Mutations in an antibody Fv modelled against a Treponema parvum P-II family nitrogen regulatory protein

Target, the P-II family protein: MPDTGDEKIKLRRLEIICSQSIAEDMLEGFKYKKIKCYTQFPSVMGSGYSVPKLGDSIWPQLNTMFIVYCTKDDAKKIRELITDLRKQYVGEGLACYVSKAKEW

Starting Fv, numbered sequentially along each chain: VH: QVQLQQSGAELMKPGASVKISCKSTGYELSLYPIEWIKQRPGHGLEWIGEIDPSDGETNYNEKFKGKATFTADTSSNTAYMQLSSLTFEDSAVYYCARLNFGYKGVLIEYWGQGTSVTVSS VL: DIVMTQSPSSLSASLGGRVTITCKASQDIKNKLGWYQHRPGKGPRLLIHYASRLQPGIPSRFSGGGSGRDYSFNISNLEPEDIATYYCLQLYSGPTFGGGTKLEIK

Here is the predicted structure of the unmutated complex.
């Protein structure tokens, strides 16, 4: 018999990495869009194309990371939230990667 | 382009009901709340309330409870406001608008063109 | 309800001039205030978000400032297209508008 995995809801996994200055707005946006299930890593070090955020005396800022497992419709809501925030936070880092996921 | 297109002007008698439509284009209606705003001639703007089209949840300004009723039809990408038991005080221009997410809070950036409702005997 | 007291209710100014409009909130609104331009027959246009942040595509001759309860909005180098009514809107708690300021160019 074929695997019954075709009966499971097809999920998305969103990995969102942003400055701590954006994180408050991300959380408020989640509330408005009724995104209730997420994991936040509130203080992570990172380096990219912008100034490093290492949480030390030289580079005092840190990033926040969110992991969201959600439906495709909720992923669309989060994509629009990210689009809105990028428009308002010109020049600040706000990365989002999406992949498909299955719940076990 | 995000656009909100409202239905045309209405001439109504006291005691009647009217339903104003707000068609959204350039995005899916279910993704953002829709705000409703009243402007009486010679007066400022007044918030009536909002609807979340994804689940139909509403939040009314206490002043307009019983007067205004919001609905949304995501299949036609259209939100509606019904005004009941019209009086001369309901003569106004009514706007729909879309709430956005921005720096340190929400904003209301996209507005319909307005729908004039005139109540006269 | 948070009351927004907007002043003045009307203004008359010359082309190329400068005007200032103020809004005072009945309580601290944490800069959660927008400024709108409203021309007859059109929907309001958002100019300023969060008290002082100019929206994309809005000319820099528009500006805003203030904090707490006291906010200001300025237009410099007035142009004929600036004939409109201007409103503040607080979005801190239960949205409320200022009474509006009608700007005329003489």
């Amino acid at each position: 018999m074929p695997d019954t995995g075709d009966e499971k809801i097809k999920l998305r996994r969103l990995e969102i990495i942003c400055s701590q200055s954006i994180a408050e707005d991300m959380l408020e946006g989640f509330k408005y869009k009724k995104i209730k299930c997420y994991t936040q890593f509130p203080s992570v070090m990172g380096s990219g194309y912008s100034v490093p955020k290492l949480g030390d005396s030289i580079w005092p800022q840190l990033n926040t990371m969110f992991i969201v497992y959600c439906t495709k419709d909720d992923a669309k809501k989060i994509r629009e939230l990210i689009t809105d925030l990028r428009k308002q936070y010109v020049g600040e880092g706000l990365a989002c990667y999406v992949s498909k996921a299955k719940e076990w | 382009q995000v656009q909100l297109q409202q239905s045309g002007a209405e001439l109504m008698k006291p005691g009647a009901s009217v339903k104003i439509s707000c068609k959204s284009t350039g995005y899916e209606l279910s993704l953002y709340p829709i705000e409703w705003i009243k402007q009486r001639p010679g007066h400022g703007l007044e918030w009536i309330g909002e609807i979340d089209p994804s689940d139909g949840e509403t939040n009314y300004n206490e002043k307009f409870k019983g007067k205004a009723t919001f609905t949304a039809d995501t299949s036609s990408n259209t939100a509606y406001m019904q005004l009941s038991s019209l009086t001369f005080e309901d003569s106004a221009v009514y706007y729909c608008a879309r709430l956005n997410f921005g720096y340190k809070g929400v904003l209301i950036e996209y507005w319909g063109q307005g729908t004039s409702v005139t109540v006269s005997s | 309800d948070i009351v927004m007291t907007q002043s003045p209710s009307s203004l008359s100014a010359s082309l190329g001039g400068r005007v200032t409009i103020t809004c005072k909130a009945s309580q601290d609104i944490k800069n959660k205030l927008g400024w709108y331009q409203h021309r007859p027959g059109k929907g309001p246009r958002l100019l300023i978000h969060y008290a002082s942040r100019l929206q994309p595509g809005i000319p820099s001759r528009f500006s805003g400032g203030g904090s707490g309860r006291d906010y200001s909005f300025n237009i410099s180098n007035l142009e004929p297209e600036d004939i409109a009514t201007y409103y503040c809107l607080q979005l801190y708690s239960g949205p409320t508008f200022g009474g509006g300021t009608k700007l005329e160019i003489k």

All structures and effects reported here came from computational prediction rather than measurement.

Step 1. Once heavy-chain Y103I was introduced in CDR-H3, the Fv became a weaker predicted binder. The tyrosine had packed against target Y89. Isoleucine reached both Q88 and Y89, but light-chain R53 lost its hydrogen bond to the target Q88 backbone. A branched aliphatic group may have fitted this spot less well than a flat ring.

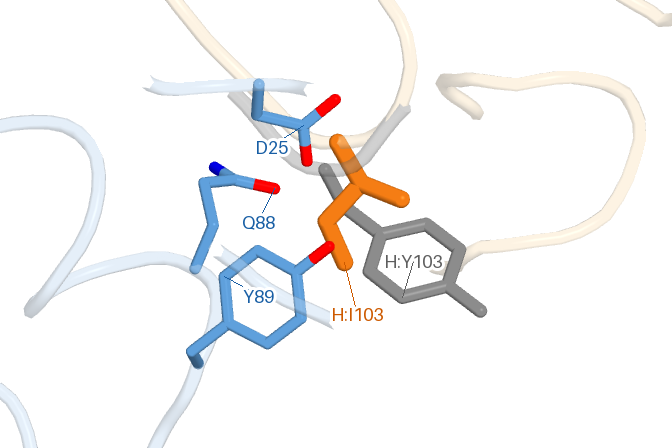
Heavy-chain Y103I beside target D25, Q88 and Y89, with the old side chain gray, the new one orange and target residues blue. These views use one predicted model apiece and draw its polar contacts as dashes; some don't hold up in repeat predictions, and the text doesn't count them.

Step 2. The heavy-chain E28D variant, altered in CDR-H1, performed worse in prediction than the current lead, still the starting Fv. Glutamate had formed a salt bridge with target K76, whereas aspartate made no stable contact. The charge was unchanged, so the shorter side chain probably lacked the reach.

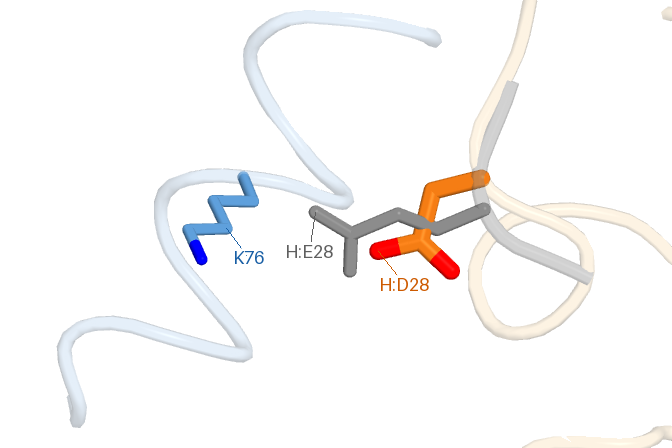
Heavy-chain E28D with target K76.

Step 3. Light-chain R53G, in CDR-L2, greatly weakened the predicted interaction. Arginine had hydrogen-bonded to the target Q88 backbone, which glycine has no side chain to reach. The variant could not be placed reliably on the target, so the importance of that bond remained an inference.

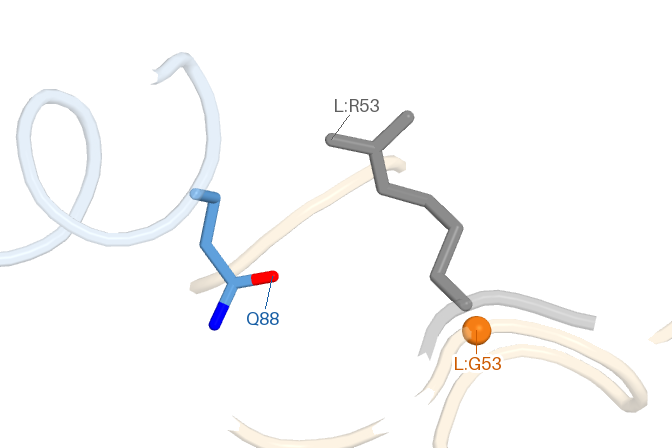
Light-chain R53G with target Q88.

Step 4. The heavy-chain G102A/Y103T variant was predicted to bind far worse. In CDR-H3, G102 had grazed target D25, L85 and Q88, while Y103 lay against Y89. No dependable arrangement emerged for the variant, and the added methyl group and the lost ring could not be judged separately.

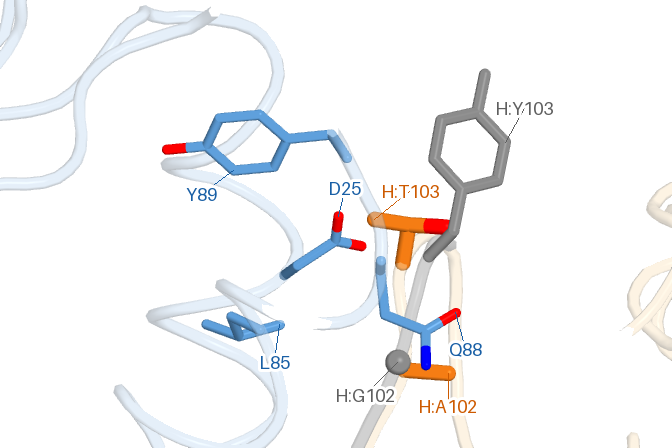
Heavy-chain G102A/Y103T with target D25, L85, Q88 and Y89.

Step 5. Adding heavy-chain F101Y was expected to tighten binding. This CDR-H3 phenylalanine had packed against target G29, Y32, K33 and L81, with a backbone hydrogen bond to D84. Tyrosine gave up K33 and D84, hydrogen-bonded to D25, and packed against D25, E28, G29, Y32 and L81. Heavy-chain Y103 also reached target Q88, although heavy-chain Y32 lost its bond to the target E80 backbone. The hydroxyl plausibly suited a site with a carboxylate at the edge of a hydrophobic surface. This variant became the current lead.

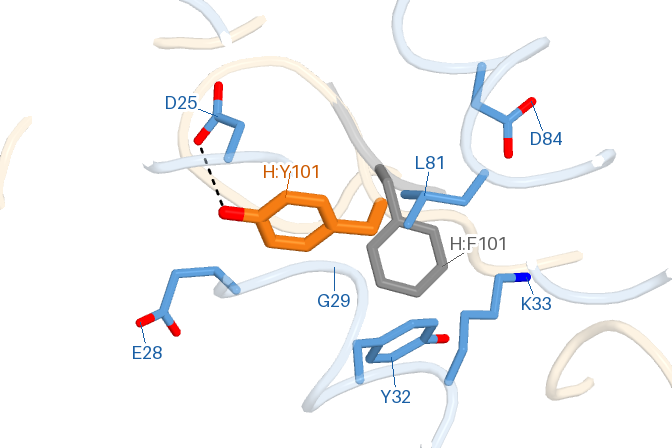
Heavy-chain F101Y with target D25, E28, G29, Y32, K33, L81 and D84.

Step 6. With heavy-chain G102L introduced, the Fv became a much weaker binder in the model. Glycine had sat just within reach of target D25, L85 and Q88, and the leucine variant gave no trustworthy complex. The loop may have needed either the small size of glycine or its backbone freedom.

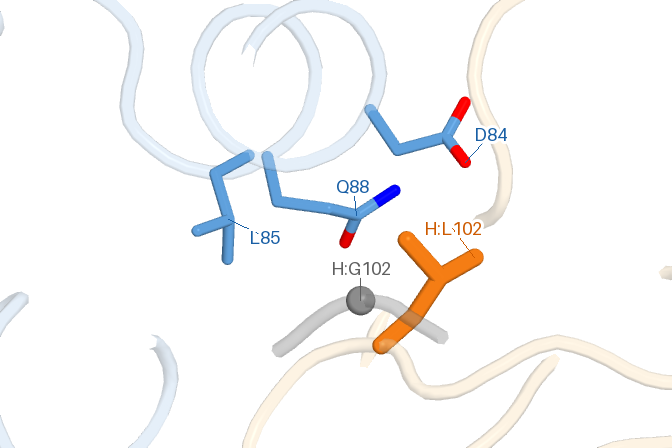
Heavy-chain G102L with target D84, L85 and Q88.

Step 7. Against the target, heavy-chain K104G was predicted to perform far worse than the current lead. This CDR-H3 lysine had bonded to target D25 through its backbone, which glycine could in principle also do, so that contact did not explain the result. The variant's placement was uncertain, perhaps reflecting a looser loop or the loss of positive charge near an acidic patch.

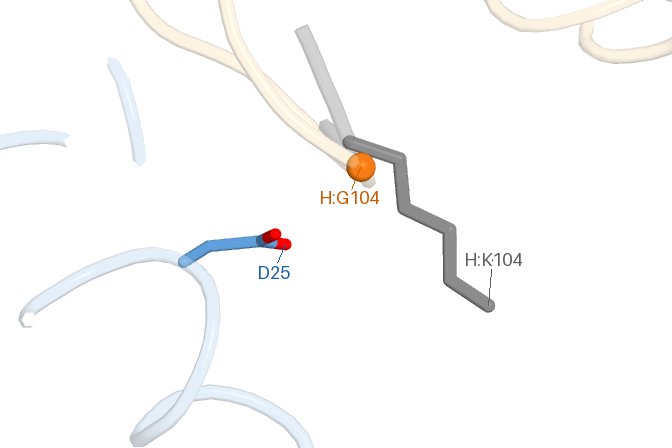
Heavy-chain K104G with target D25.

Step 8. Heavy-chain G102F sharply weakened the modelled interaction. Where glycine had only brushed the target, phenylalanine packed against D84 and Q88. However, heavy-chain Y32 lost its packing on target D84, heavy-chain E109 its salt bridge to K87, and light-chain Q55 its hydrogen bond to Q88. The ring apparently displaced more than it added, consistent with the poor showing of every variant lacking this glycine.

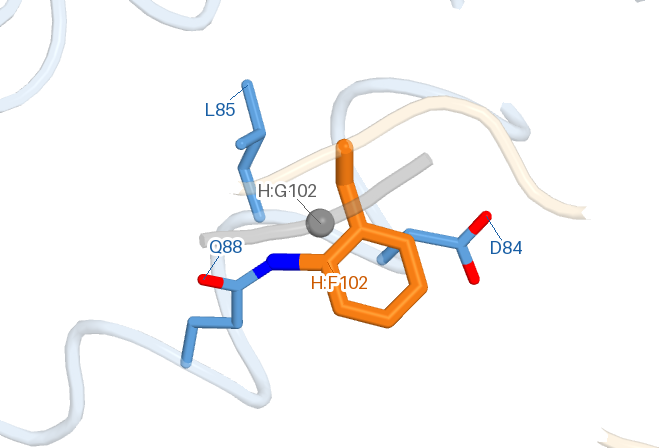
Heavy-chain G102F with target D84, L85 and Q88.

Step 9. The heavy-chain Y32D/N100E variant probably bound worse, according to the prediction. In CDR-H1, tyrosine had packed against and hydrogen-bonded to target E80 and D84. Aspartate instead bonded to target Y32 and paired with K33, but lay close to those acids. In CDR-H3, glutamate kept the asparagine's packing on target D84, now against a like charge, and added a salt bridge to K87 and a backbone bond to target Y32. Heavy-chain R98 paired with target E80 but approached the positive K87. Repulsion and the lost ring may together have outweighed the new bonds.

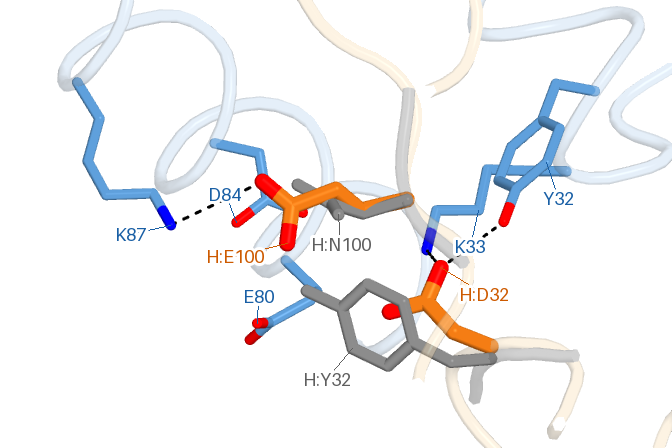
Heavy-chain Y32D/N100E with target Y32, K33, E80, D84 and K87.

Step 10. Adding heavy-chain L107V was expected to make binding much weaker. This CDR-H3 leucine had made only marginal contact with target Q88, and the valine variant had no well-defined position on the target. So faint a contact did not account for the loss, and leucine may instead have supported the loop's shape.

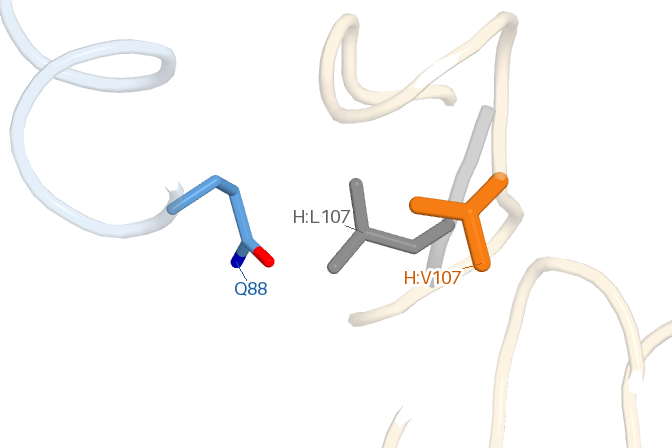
Heavy-chain L107V with target Q88.

Step 11. Once heavy-chain E28R was introduced, predicted binding became far weaker. Arginine put a positive charge where glutamate had paired with target K76, and no reliable complex resulted. Together with step 2, this suggested a need for both negative charge and sufficient length.

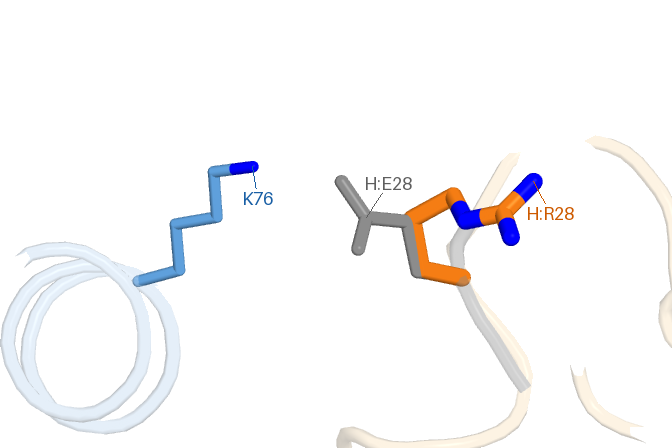
Heavy-chain E28R with target K76.

Step 12. The heavy-chain P33R variant outperformed the current lead in prediction. The CDR-H1 proline had made no lasting contact, whereas arginine packed against target Y32, though near the like charge of K34. A long, flat-ended cationic side chain suits an aromatic partner, which may have outweighed the repulsion. The mutation was carried forward.

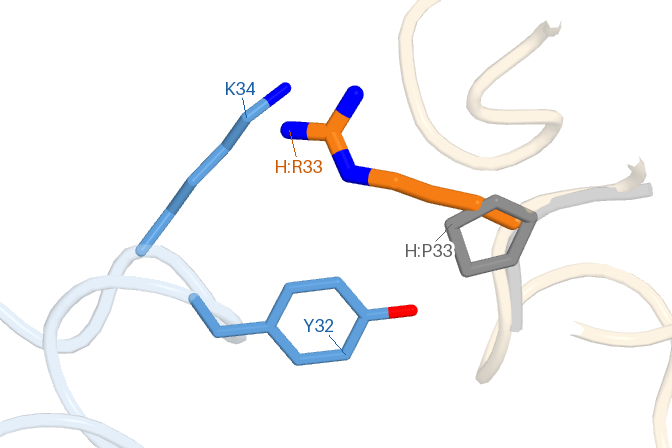
Heavy-chain P33R with target Y32 and K34.

Step 13. Heavy-chain S30T/L99I greatly weakened the computed interaction. In CDR-H1, threonine only skimmed target K77, as serine had. In CDR-H3, leucine had packed against target Y32 and bonded to it through the backbone, but isoleucine held neither contact, and heavy-chain Y103 left target Q88. Branching next to the backbone may have distorted the loop, although neither mutation was tested alone.

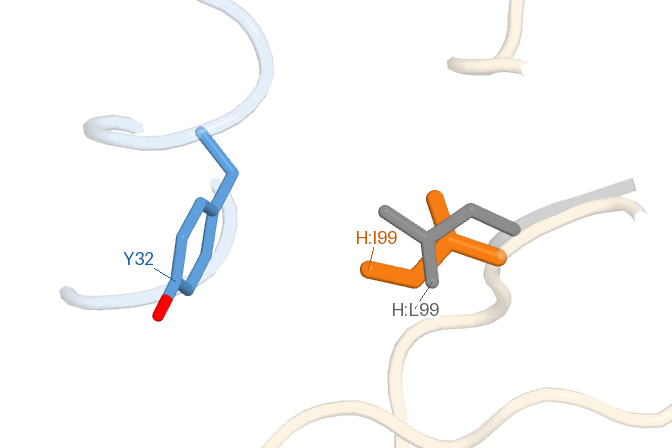
Heavy-chain L99I with target Y32.

Step 14. The heavy-chain L99G/N100S variant was predicted to bind better. Glycine gave up the leucine's packing on target Y32 but kept the backbone hydrogen bond. Serine dropped the asparagine's packing on target D84 and made its own backbone bond to target Y32. Heavy-chain R33 also no longer lay close to target K34. Smaller residues may have let the backbone settle against the tyrosine, though the gain belonged to the pair. Both mutations joined the current lead.

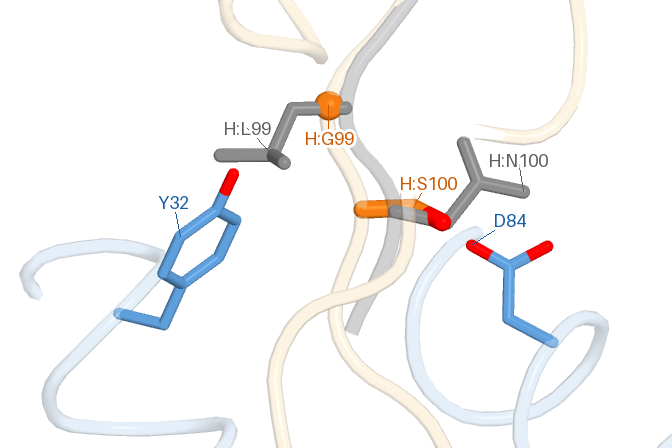
Heavy-chain L99G/N100S with target Y32 and D84.

Step 15. Adding heavy-chain D55N/Y101F was expected to weaken binding greatly. In CDR-H2, neutral asparagine reduced the salt bridge with target K34 to a glancing contact. Phenylalanine kept the tyrosine's packing and reached target L85, but lost the hydrogen bond to D25. Heavy-chain K104 also lost its bond to target D25, heavy-chain Y32 its packing on D84, and light-chain Q55 its bond to Q88. The result agreed with step 5, but either mutation could have contributed.

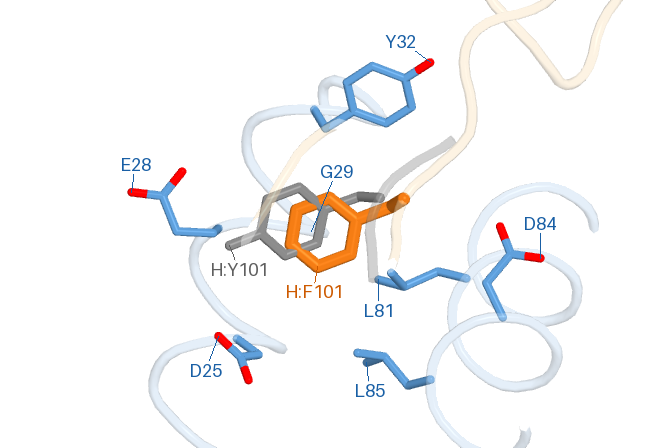
Heavy-chain Y101F with target D25, E28, G29, Y32, L81, D84 and L85.

Step 16. With heavy-chain Y103W/G105L in CDR-H3, the Fv became a weaker predicted binder. Tryptophan preserved the packing on target Q88 and Y89 and added a backbone bond to D25, while leucine lost the glycine's faint contact with D25. Heavy-chain G99 lost its bond to target Y32, heavy-chain Y101 its packing on L81, and light-chain Q55 its bond to Q88. The combined bulk may have shifted the loop.

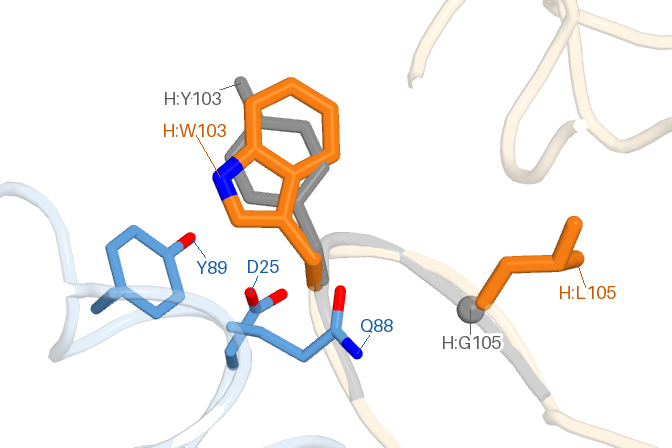
Heavy-chain Y103W/G105L with target D25, Q88 and Y89.

Step 17. Heavy-chain R33E performed far worse in prediction than the current lead. Arginine had packed against target Y32 and by now also hydrogen-bonded to its backbone, whereas glutamate scarcely reached it. Heavy-chain G99 and S100 lost their bonds to that tyrosine, and heavy-chain L31 its packing on target K77. New links from heavy-chain Y101 to target D84 and heavy-chain K104 to target E24 did not compensate. Engaging the tyrosine seemed to matter more than complementing the charge of target K34.

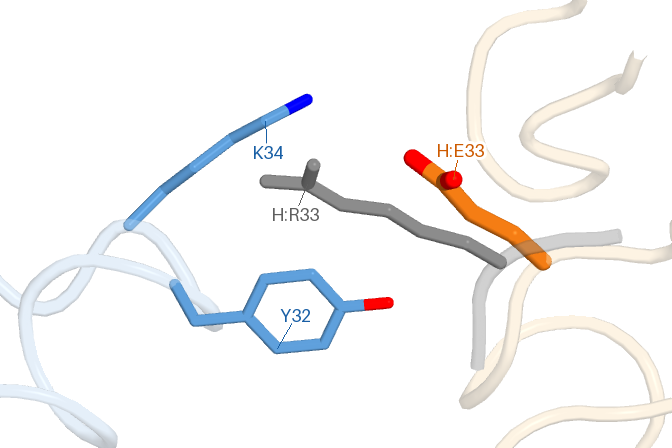
Heavy-chain R33E with target Y32 and K34.

The best design overall was that of step 14, carrying heavy-chain P33R/L99G/N100S/F101Y. It was predicted to bind far better than the starting Fv, with a confidently modelled interface.

Final sequence: VH: QVQLQQSGAELMKPGASVKISCKSTGYELSLYRIEWIKQRPGHGLEWIGEIDPSDGETNYNEKFKGKATFTADTSSNTAYMQLSSLTFEDSAVYYCARGSYGYKGVLIEYWGQGTSVTVSS VL: DIVMTQSPSSLSASLGGRVTITCKASQDIKNKLGWYQHRPGKGPRLLIHYASRLQPGIPSRFSGGGSGRDYSFNISNLEPEDIATYYCLQLYSGPTFGGGTKLEIK

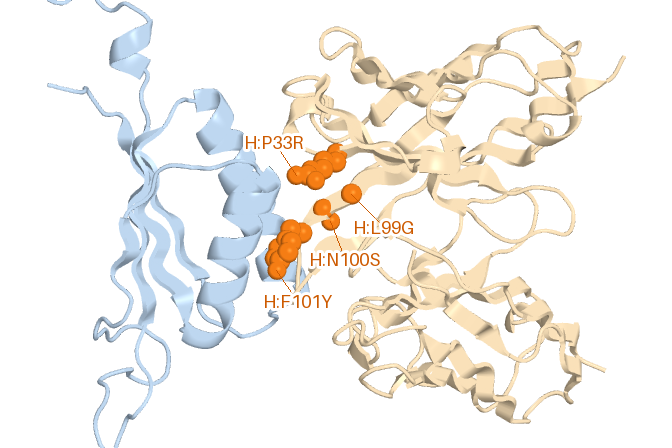
The final complex, with the target pale blue, the binder pale orange and side chains differing from the start as orange spheres.

The predictions favored surrounding target Y32 with arginine at heavy-chain 33 and the small G99/S100 pair, which bonded through the backbone. They favored tyrosines at heavy-chain 101 for target D25 and the surface around L81, at 32 for E80 and D84, and at 103 for Q88 and Y89. Target lysines were best met by acids, with heavy-chain E28 reaching K76 and heavy-chain D52, D55 and E57 gathered at K34. Light-chain R53 and Q55 supplied hydrogen bonds to target Q88, and heavy-chain G102, K104 and L107 were best left unchanged. The predictions disfavored any bulk at heavy-chain 102, a shortened or positive side chain at 28, and an acid at 33. Less certainly, since these came from paired mutations, they also argued against isoleucine at heavy-chain 99 and new acids facing target E80 and D84.